Client: The target is a putative secreted Zn-dependent protease from Hymenobacteraceae, possibly just one domain of it: MSLSFISLWLSTLLFSPSPAAKPEPKPAAVEASVSMIPWSGQKRLTWDDFAGSPASENQHHALTSTNMEMKVKCEKNQLKFRVEAVFNPRESWTKNRKSAALLAHEQLHFDLTELHARMLRKRLAELPNACSRGAADLNRYANEAFTNWHKEQDLYDSQCHHGLDKARQQEWVENVAARLLELEQYAS

The starting nanobody, numbered sequentially along its chain, is: QVQLVESGGGLVQAGDSLRLSCAASGRTSSIRIAAWFRQAPGKEREFVAAIRWSDGNTYYADSVRGRFTISKDNAKNTVNLRMNSLKSEDTAIYYCAAIHFSLLDNFDIAGFYGYWGQGTQVTVSS

Predicted starting complex, target first:
Amino acid sequence: MSLSFISLWLSTLLFSPSPAAKPEPKPAAVEASVSMIPWSGQKRLTWDDFAGSPASENQHHALTSTNMEMKVKCEKNQLKFRVEAVFNPRESWTKNRKSAALLAHEQLHFDLTELHARMLRKRLAELPNACSRGAADLNRYANEAFTNWHKEQDLYDSQCHHGLDKARQQEWVENVAARLLELEQYAS
Amino acid sequence: QVQLVESGGGLVQAGDSLRLSCAASGRTSSIRIAAWFRQAPGKEREFVAAIRWSDGNTYYADSVRGRFTISKDNAKNTVNLRMNSLKSEDTAIYYCAAIHFSLLDNFDIAGFYGYWGQGTQVTVSS
């Protein structure tokens, strides 16, 4: 089973509007079976993964739908768990399929999700007796992880101005990469 | 955060039916498991039924299997417990509970449930 907080982070790219363009054909509806994408250190997102339709009223240029999915069971009184950072193609969209900088900004939302998933995996691995009297700690750890994850996602967009502050964006990229490496043993 | 509020409790006769409802509000899209627990006076809280959001599969305590039905209504953000053929031993405070993470097994572990309602009293007289 998964612990899912569907977290929607909006990116604003405040560039001058393009000249009026010819209407493009409406893209085919995304099939209901488009699968969630697990985070990978080897394969980055591409704009083809953003299969959703942009909201017409939304001023942001892209939206990344990412989540931590936590699945647990008790087996022989031992907690077995899996925490997955996932990206939802149907709920993710872009108005600008040509911007590599915007894509890098959206990718870091996903990288942050994996970072927090690694921190949660670490805490869960250290949790004693979660299948009996310790199950309340399980809920507290999960809730703290989601709270901290949301806070850092919001801070990232705030400090980077949704990707428009290139110097801050680069600082975040380097910081998250270093922290992911520090927690590499908790990759799934 | 999720808030849960139960309703539908009351006094009934053995053999009667009763329907409990649990209204969820807040970040309800995050719910992955919802359940009913109950607690009779002087006893420990016990599992009654659960429903998994991803596939709608249901799970029941042996003492209620065949008599109780758990269901969800996504449009109203409610989780319902229809209780048929009530017995005096069904007398308890009934609690709605929820988890924001998935369970592959062990739906009866109360500690996994991070959100709880205030409870609604069900009394079954003989």

Consultant: All structures and binding outcomes here are computer predictions, not measurements.

Client: The binder's Phe101, in CDR3, rests against the target's Leu3, Met70, Val72 and Leu138. Does Phe101Tyr give stronger binding than the starting design?

Consultant: No, predicted binding weakens. Tyrosine keeps the target's Met70, Val72 and Leu138 but loses Leu3, and the binder's Phe112 slides from target Leu138 to Leu79. The added hydroxyl probably sits poorly in this greasy patch, so the starting design remains the current lead.

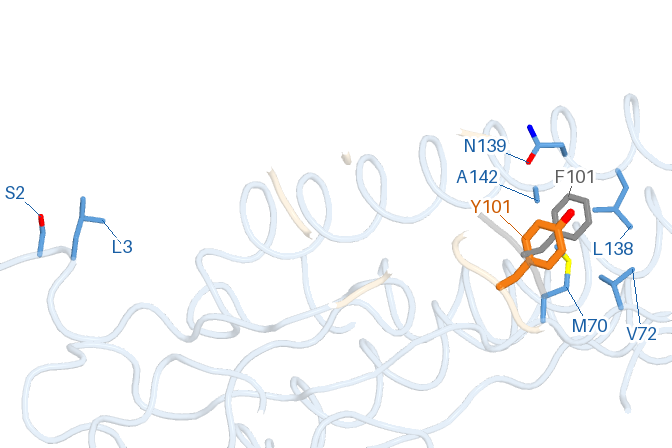
Phe101Tyr near target Met70, Val72 and Leu138, with the old side chain gray, the new one orange and target residues blue. Only one of the repeated predictions is pictured each time, with dashes for its possible hydrogen bonds; the description keeps to bonds found in a majority of the models.

Client: How does Phe101Glu, replacing that same ring, alter the interaction?

Consultant: The predicted interaction is greatly diminished, and no reliable binding arrangement emerges. Glutamate removes the aromatic surface and would put a charge among hydrophobic side chains, a likely double penalty.

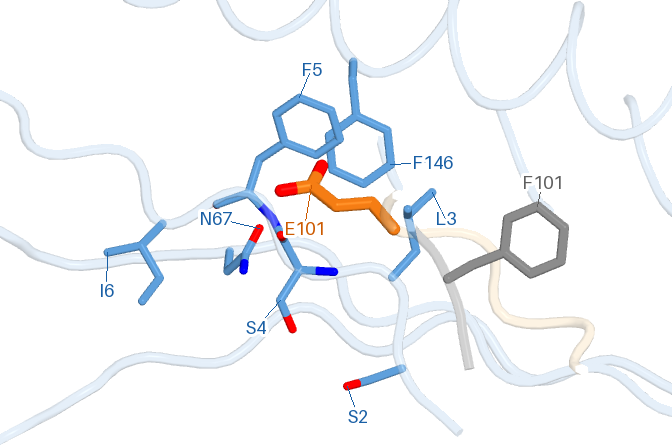
Phe101Glu overlaid on the earlier pose, with target Leu3, Phe5 and Phe146.

Client: The binder's Asp105, in CDR3, only grazes target Val72 and Lys73. What does Asp105Asn mean for binding?

Consultant: Enhanced binding is predicted, and this becomes the current lead. Asn105 lies against the target's Lys73 and Cys74 and hydrogen-bonds to the Cys74 backbone, while the binder's Asn106 gives up its own bond there. Unlike aspartate, asparagine has a side chain that can donate a hydrogen bond, which may suit the edge of this target strand.

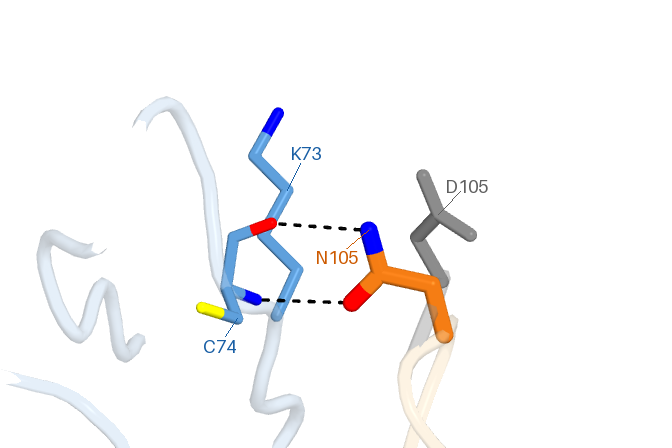
Asp105Asn with target Lys73 and Cys74.

Client: In the binder's CDR1, Arg27 hydrogen-bonds to target His150. Its Ser29, and Ser54 in CDR2, have no lasting contact. Does Arg27Leu + Ser29Arg + Ser54Leu weaken or strengthen the grip?

Consultant: Neither, the predicted grip is essentially unchanged, and the mutations are not kept. The hydrogen bond disappears, and the new side chains merely brush the target: Leu27 at Trp9 and His150, Arg29 at Leu8 and Trp9, Leu54 at Thr12. That bond may be dispensable, though the combination could hide offsetting effects.

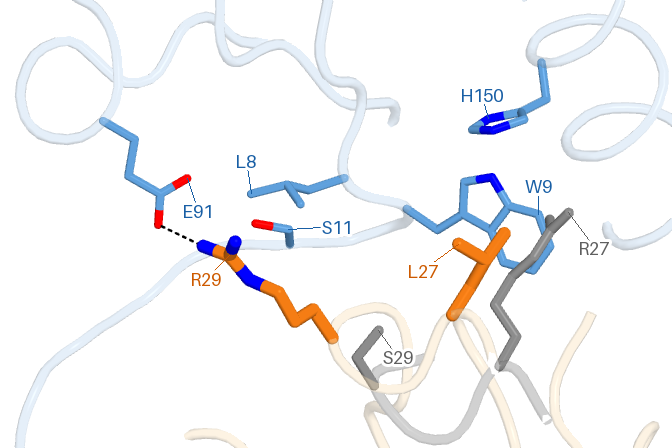
Arg27Leu and Ser29Arg with target Leu8, Trp9 and His150.

Client: The binder's Asn106, in CDR3, leans on target Cys74. Does Asn106Gly reduce affinity?

Consultant: No, predicted affinity seems steady. Glycine makes no lasting contact, so the asparagine probably adds little now that its neighbour bonds to the target's backbone. The current lead stays.

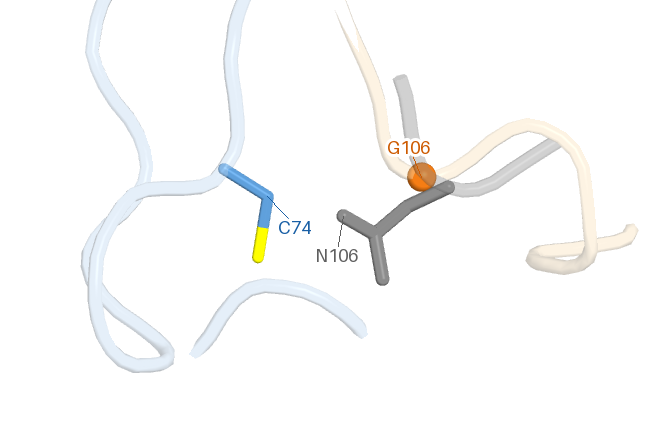
Asn106Gly beside target Cys74.

Client: The binder's Arg32, in CDR1, touches target Leu3 and bonds to its backbone. In CDR3, Ser102 pairs backbone to backbone with target Met70 and Val72 and touches Lys71, while Leu103 meets Val72. Does Arg32Met + Ser102Tyr + Leu103Phe bind more strongly than the current lead?

Consultant: No, predicted binding weakens sharply, with no dependable placement of the binder. The aromatic rings may crowd the stretch that pairs with the target's strand, and methionine cannot replace arginine's side-chain hydrogen bond. No single mutation can be blamed.

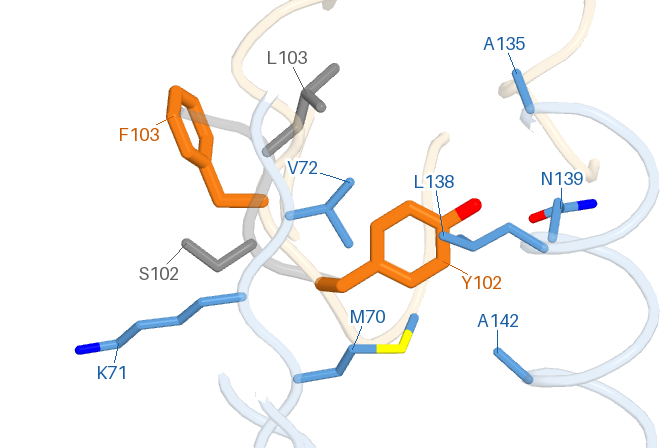
Ser102Tyr and Leu103Phe overlaid on the earlier pose, with target Met70, Lys71 and Val72.

Client: The binder's Ser54 has no regular partner on the target. How does Ser54Leu alone alter the interaction?

Consultant: It leaves the predicted interaction about the same and is not adopted. Leucine finds no regular partner either, so its extra hydrophobic surface presumably goes unused.

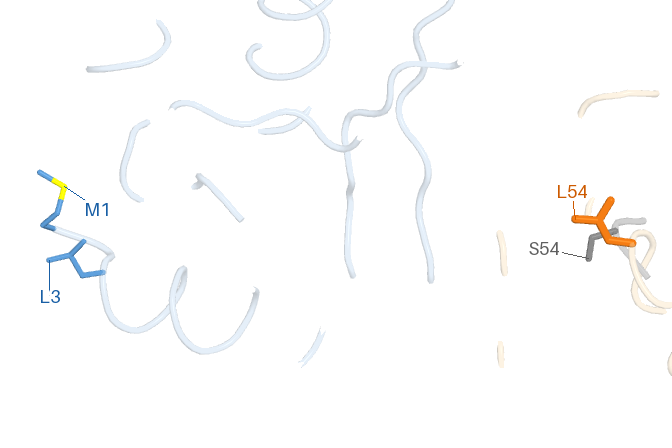
Ser54Leu with target Met1 and Leu3.

Client: In the binder's CDR3, Asn105 engages target Lys73 and Cys74, Phe112 nestles against target Val72, Leu79 and Ala135, and Tyr115 has no stable contact. What follows from Asn105Asp + Phe112Met + Tyr115Leu?

Consultant: Greatly reduced binding is predicted, without a credible docked structure. Restoring aspartate undoes the earlier gain, and flexible methionine may fill the hydrophobic patch less well than a ring. The share of each mutation is unknown.

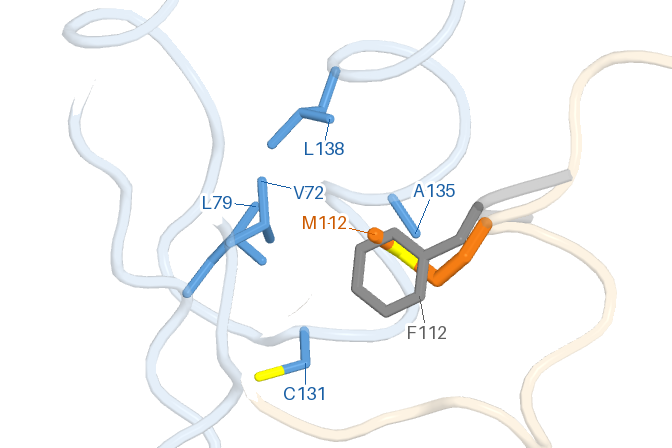
Phe112Met overlaid on the earlier pose, with target Val72, Leu79 and Ala135.

Client: The binder's Leu103 sits against target Val72. Does Leu103Pro weaken or strengthen the grip?

Consultant: It weakens the predicted grip considerably. Proline hardly reaches that valine, and the binder resettles, with Asn106 again bonding to target Cys74 and Phe112 again meeting target Leu138. Besides losing contact, proline probably strains the backbone between binder residues 102 and 104, which both pair with the target's strand.

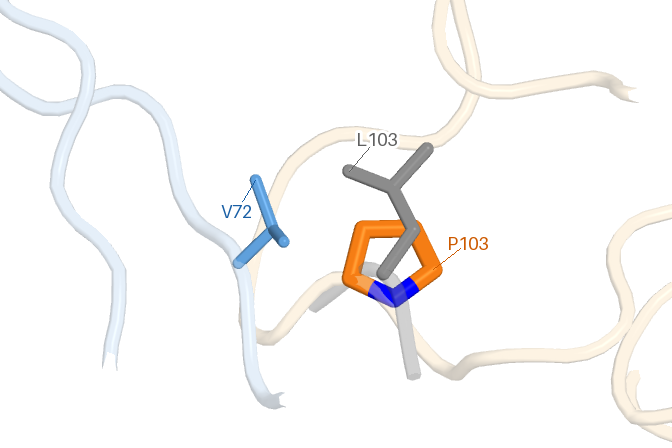
Leu103Pro beside target Val72.

Client: The binder's Ile31, in CDR1, has no persistent contact. In CDR3, Leu104 bonds backbone to backbone with target Val72 and touches Lys73, and Gly114 skims target Asn139. Does Ile31Leu + Leu104Ile + Gly114Arg reduce affinity?

Consultant: No, affinity is expected to hold steady, and the current lead stands. Leu31 stays out of contact, and Ile104 preserves leucine's interactions, as is plausible for a similar side chain on a bonded backbone. Arg114 reaches the target's helix at Asn139 and Asn143, but the added contact brings no net benefit.

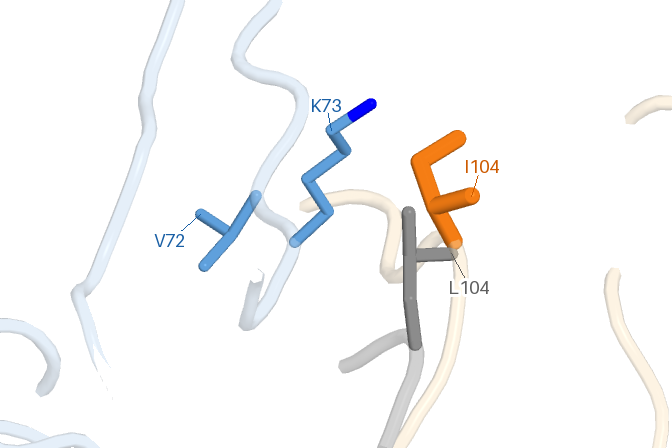
Leu104Ile with target Val72 and Lys73.

Client: In the current lead, Phe101 touches target Met70, Val72 and Leu138. Does Phe101Asn give stronger binding?

Consultant: No, predicted binding is far weaker, and the binder finds no convincing position. Asparagine is neutral, so charge alone is unlikely to explain the glutamate result. The site seems to need a large nonpolar side chain.

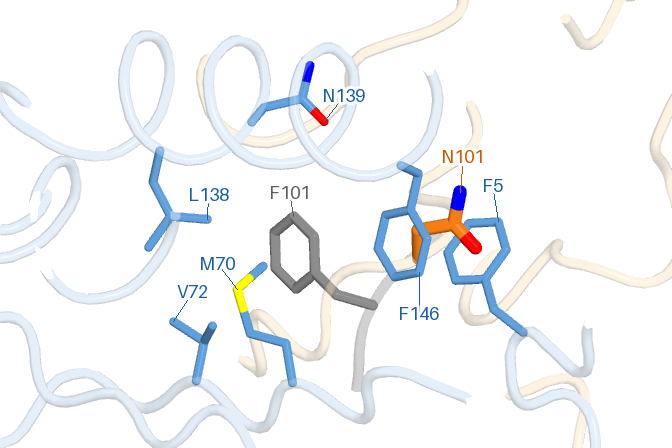
Phe101Asn overlaid on the earlier pose, with target Met70, Val72 and Leu138.

Client: The binder's His100, in CDR3, touches target Phe5 and hydrogen-bonds to Asn143, while its Ser29 and Ser54 lack steady partners. How does Ser29Arg + Ser54Leu + His100Ile alter the interaction?

Consultant: The predicted interaction is enhanced, and all three mutations enter the current lead. Ile100 fits against the target's Asn143 and Phe146, Arg29 forms a salt bridge with target Glu91, and Leu54 remains free. The binder's Tyr115 also reaches target Asn143. Hydrophobic contact with the helix and the new charge pair could both help, but neither is isolated here.

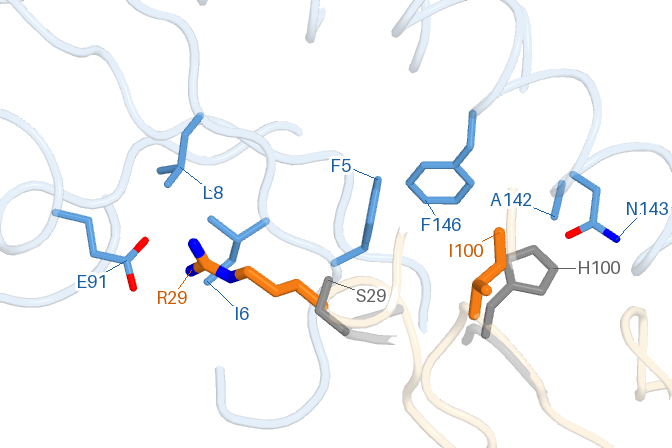
His100Ile and Ser29Arg with target Glu91, Asn143 and Phe146.

Client: The binder's Phe101 now contacts target Ala142 as well as Met70, Val72 and Leu138. What does Phe101Tyr do in this setting?

Consultant: Much reduced binding is predicted, with the binder docked differently. Tyrosine leaves the target's Val72 and Leu138, keeps Met70 and Ala142, touches Asn143 and Phe146, and hydrogen-bonds to Asn139. The hydroxyl appears to find a polar partner at the cost of the original hydrophobic fit.

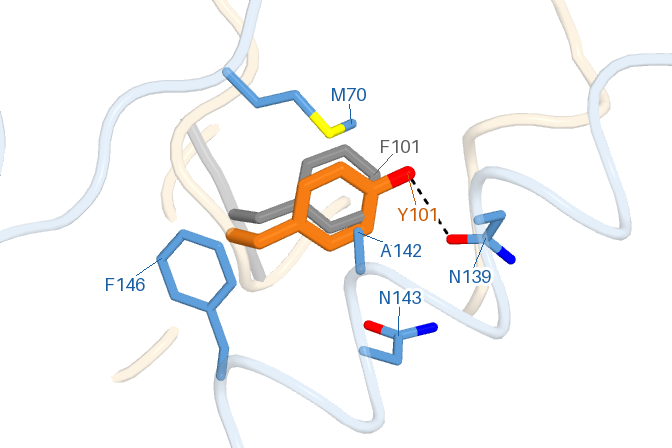
Phe101Tyr with the old binder overlaid on the new pose, near target Met70, Asn139 and Phe146.

Client: The binder's Ser30, in CDR1, touches target Phe5. Its Leu103 meets target Val72, and its Phe112 meets target Val72, Leu79 and Ala135. Does Ser30Asn + Leu103Ala + Phe112Arg weaken or strengthen the grip?

Consultant: It greatly weakens the predicted grip, leaving no trustworthy model of the complex. Alanine would strip cover from the target's Val72, and arginine would bring charge into a nonpolar patch. Either could matter, and the effect of Ser30Asn cannot be separated out.

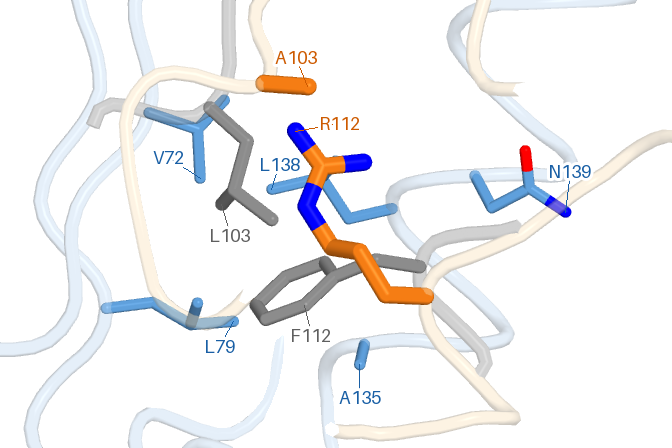
Phe112Arg and Leu103Ala overlaid on the earlier pose, with target Val72, Leu79 and Ala135.

Client: The binder's Leu54 makes no sustained contact with the target. Does Leu54Pro reduce affinity?

Consultant: Yes, predicted affinity falls steeply, and the binder adopts another orientation. Proline makes no sustained contact either, so contacts at this position do not explain the loss. Since serine and leucine are both tolerated, proline may be distorting CDR2.

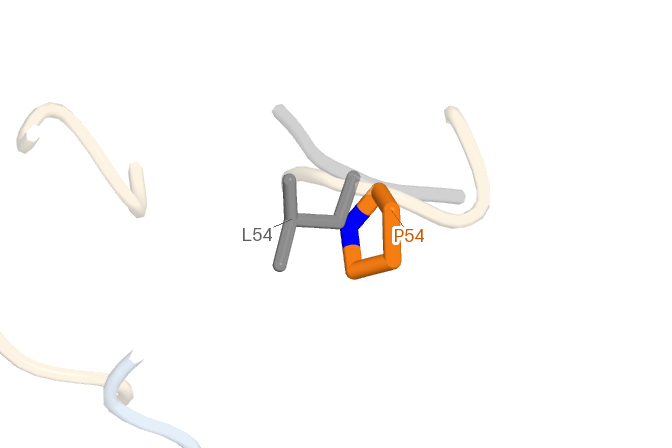
Leu54Pro with the old binder overlaid on the new pose and no target residue close enough to draw.

Client: The binder's Arg32 touches target Ser4, its Phe112 sits against target Val72, Leu79 and Ala135, and its Tyr113, also in CDR3, brushes target Asn139. Does Arg32Tyr + Phe112Leu + Tyr113Leu bind more strongly than the current lead?

Consultant: No, predicted binding weakens greatly, and the docking changes. Tyr32 hydrogen-bonds to the target's His150 and Phe146 backbone, Leu112 moves to target Phe146, and Leu113 has no lasting contact. Losing the ring at position 112 may release an anchor, but it is never changed alone.

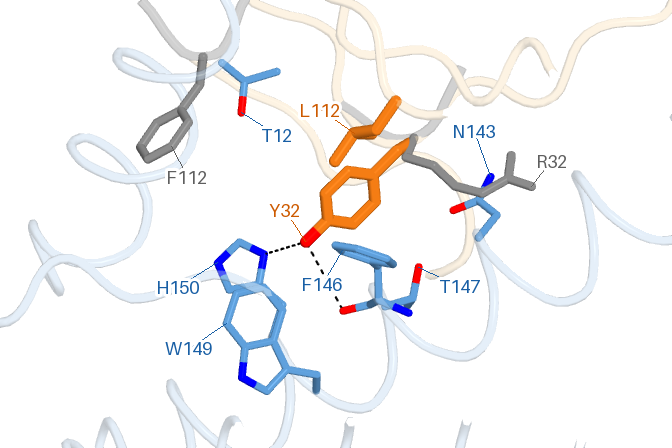
Arg32Tyr and Phe112Leu with the old binder overlaid on the new pose, near target Phe146 and His150.

Client: The binder's Ile33, in CDR1, has no consistent target contact. How does Ile33Thr alter the interaction?

Consultant: The predicted interaction is enhanced, making this the current lead. Threonine has no consistent contact either, but the binder settles a little differently. Its Arg32 forms a salt bridge with target Glu69, Ile100 reaches target Ala142, and Leu104 closes against target Val72. The benefit is probably indirect, perhaps because a smaller side chain lets the loops adjust.

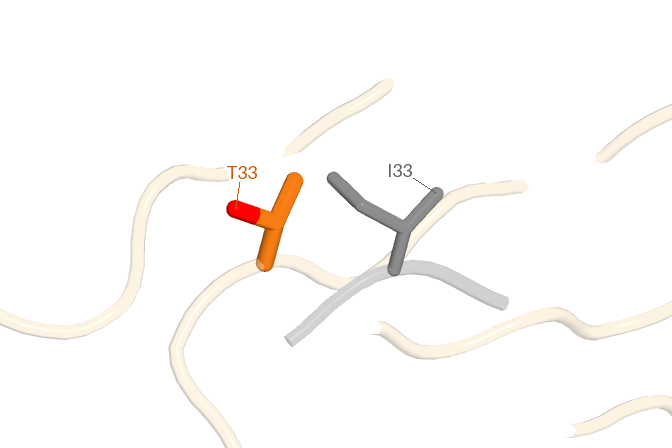
Ile33Thr, with no target residue close enough to draw.

Client: Which design comes out best overall?

Consultant: That one, carrying Ser29Arg + Ile33Thr + Ser54Leu + His100Ile + Asp105Asn. It is predicted to bind far better than the starting design, with a confidently modelled interface: QVQLVESGGGLVQAGDSLRLSCAASGRTRSIRTAAWFRQAPGKEREFVAAIRWLDGNTYYADSVRGRFTISKDNAKNTVNLRMNSLKSEDTAIYYCAAIIFSLLNNFDIAGFYGYWGQGTQVTVSS

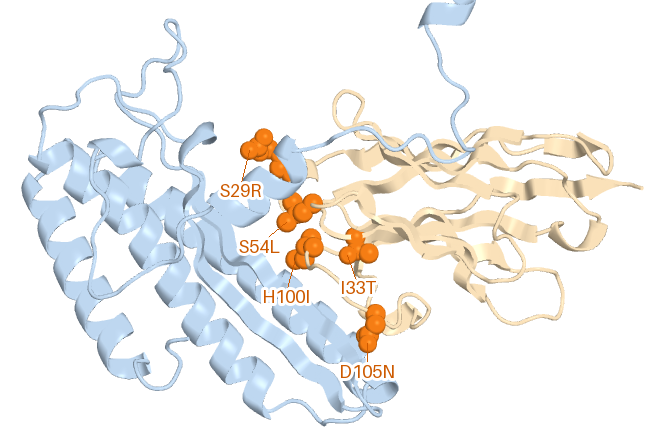
The whole final complex, with the target pale blue, the binder pale orange and side chains that differ from the start as orange spheres.

Client: What does this target want from a binder?

Consultant: The predictions favor a CDR3 that pairs with the target's strand and covers the hydrophobic surface between that strand and the neighbouring helix. Binder residues 102 and 104 supply backbone bonds to target Met70 and Val72, with leucine between them and neutral asparagine at 105 bonding to target Cys74.

Phenylalanine at binder position 101 is the clearest requirement, as even tyrosine fares worse. The best design also has Phe112 against target Val72, Leu79 and Ala135, and Ile100 against target Ala142, Asn143 and Phe146, although the evidence for both comes from combined mutations. At the rim, the predictions favor threonine at binder position 33, with Arg32 paired to target Glu69. Binder position 106 tolerates glycine.

They argue against polar or charged side chains at 101, proline at 54 or 103 and, less certainly, bulky rings at 102 and 103 or any replacement of Phe112. Extra contacts at the rim do not by themselves promise better predicted binding.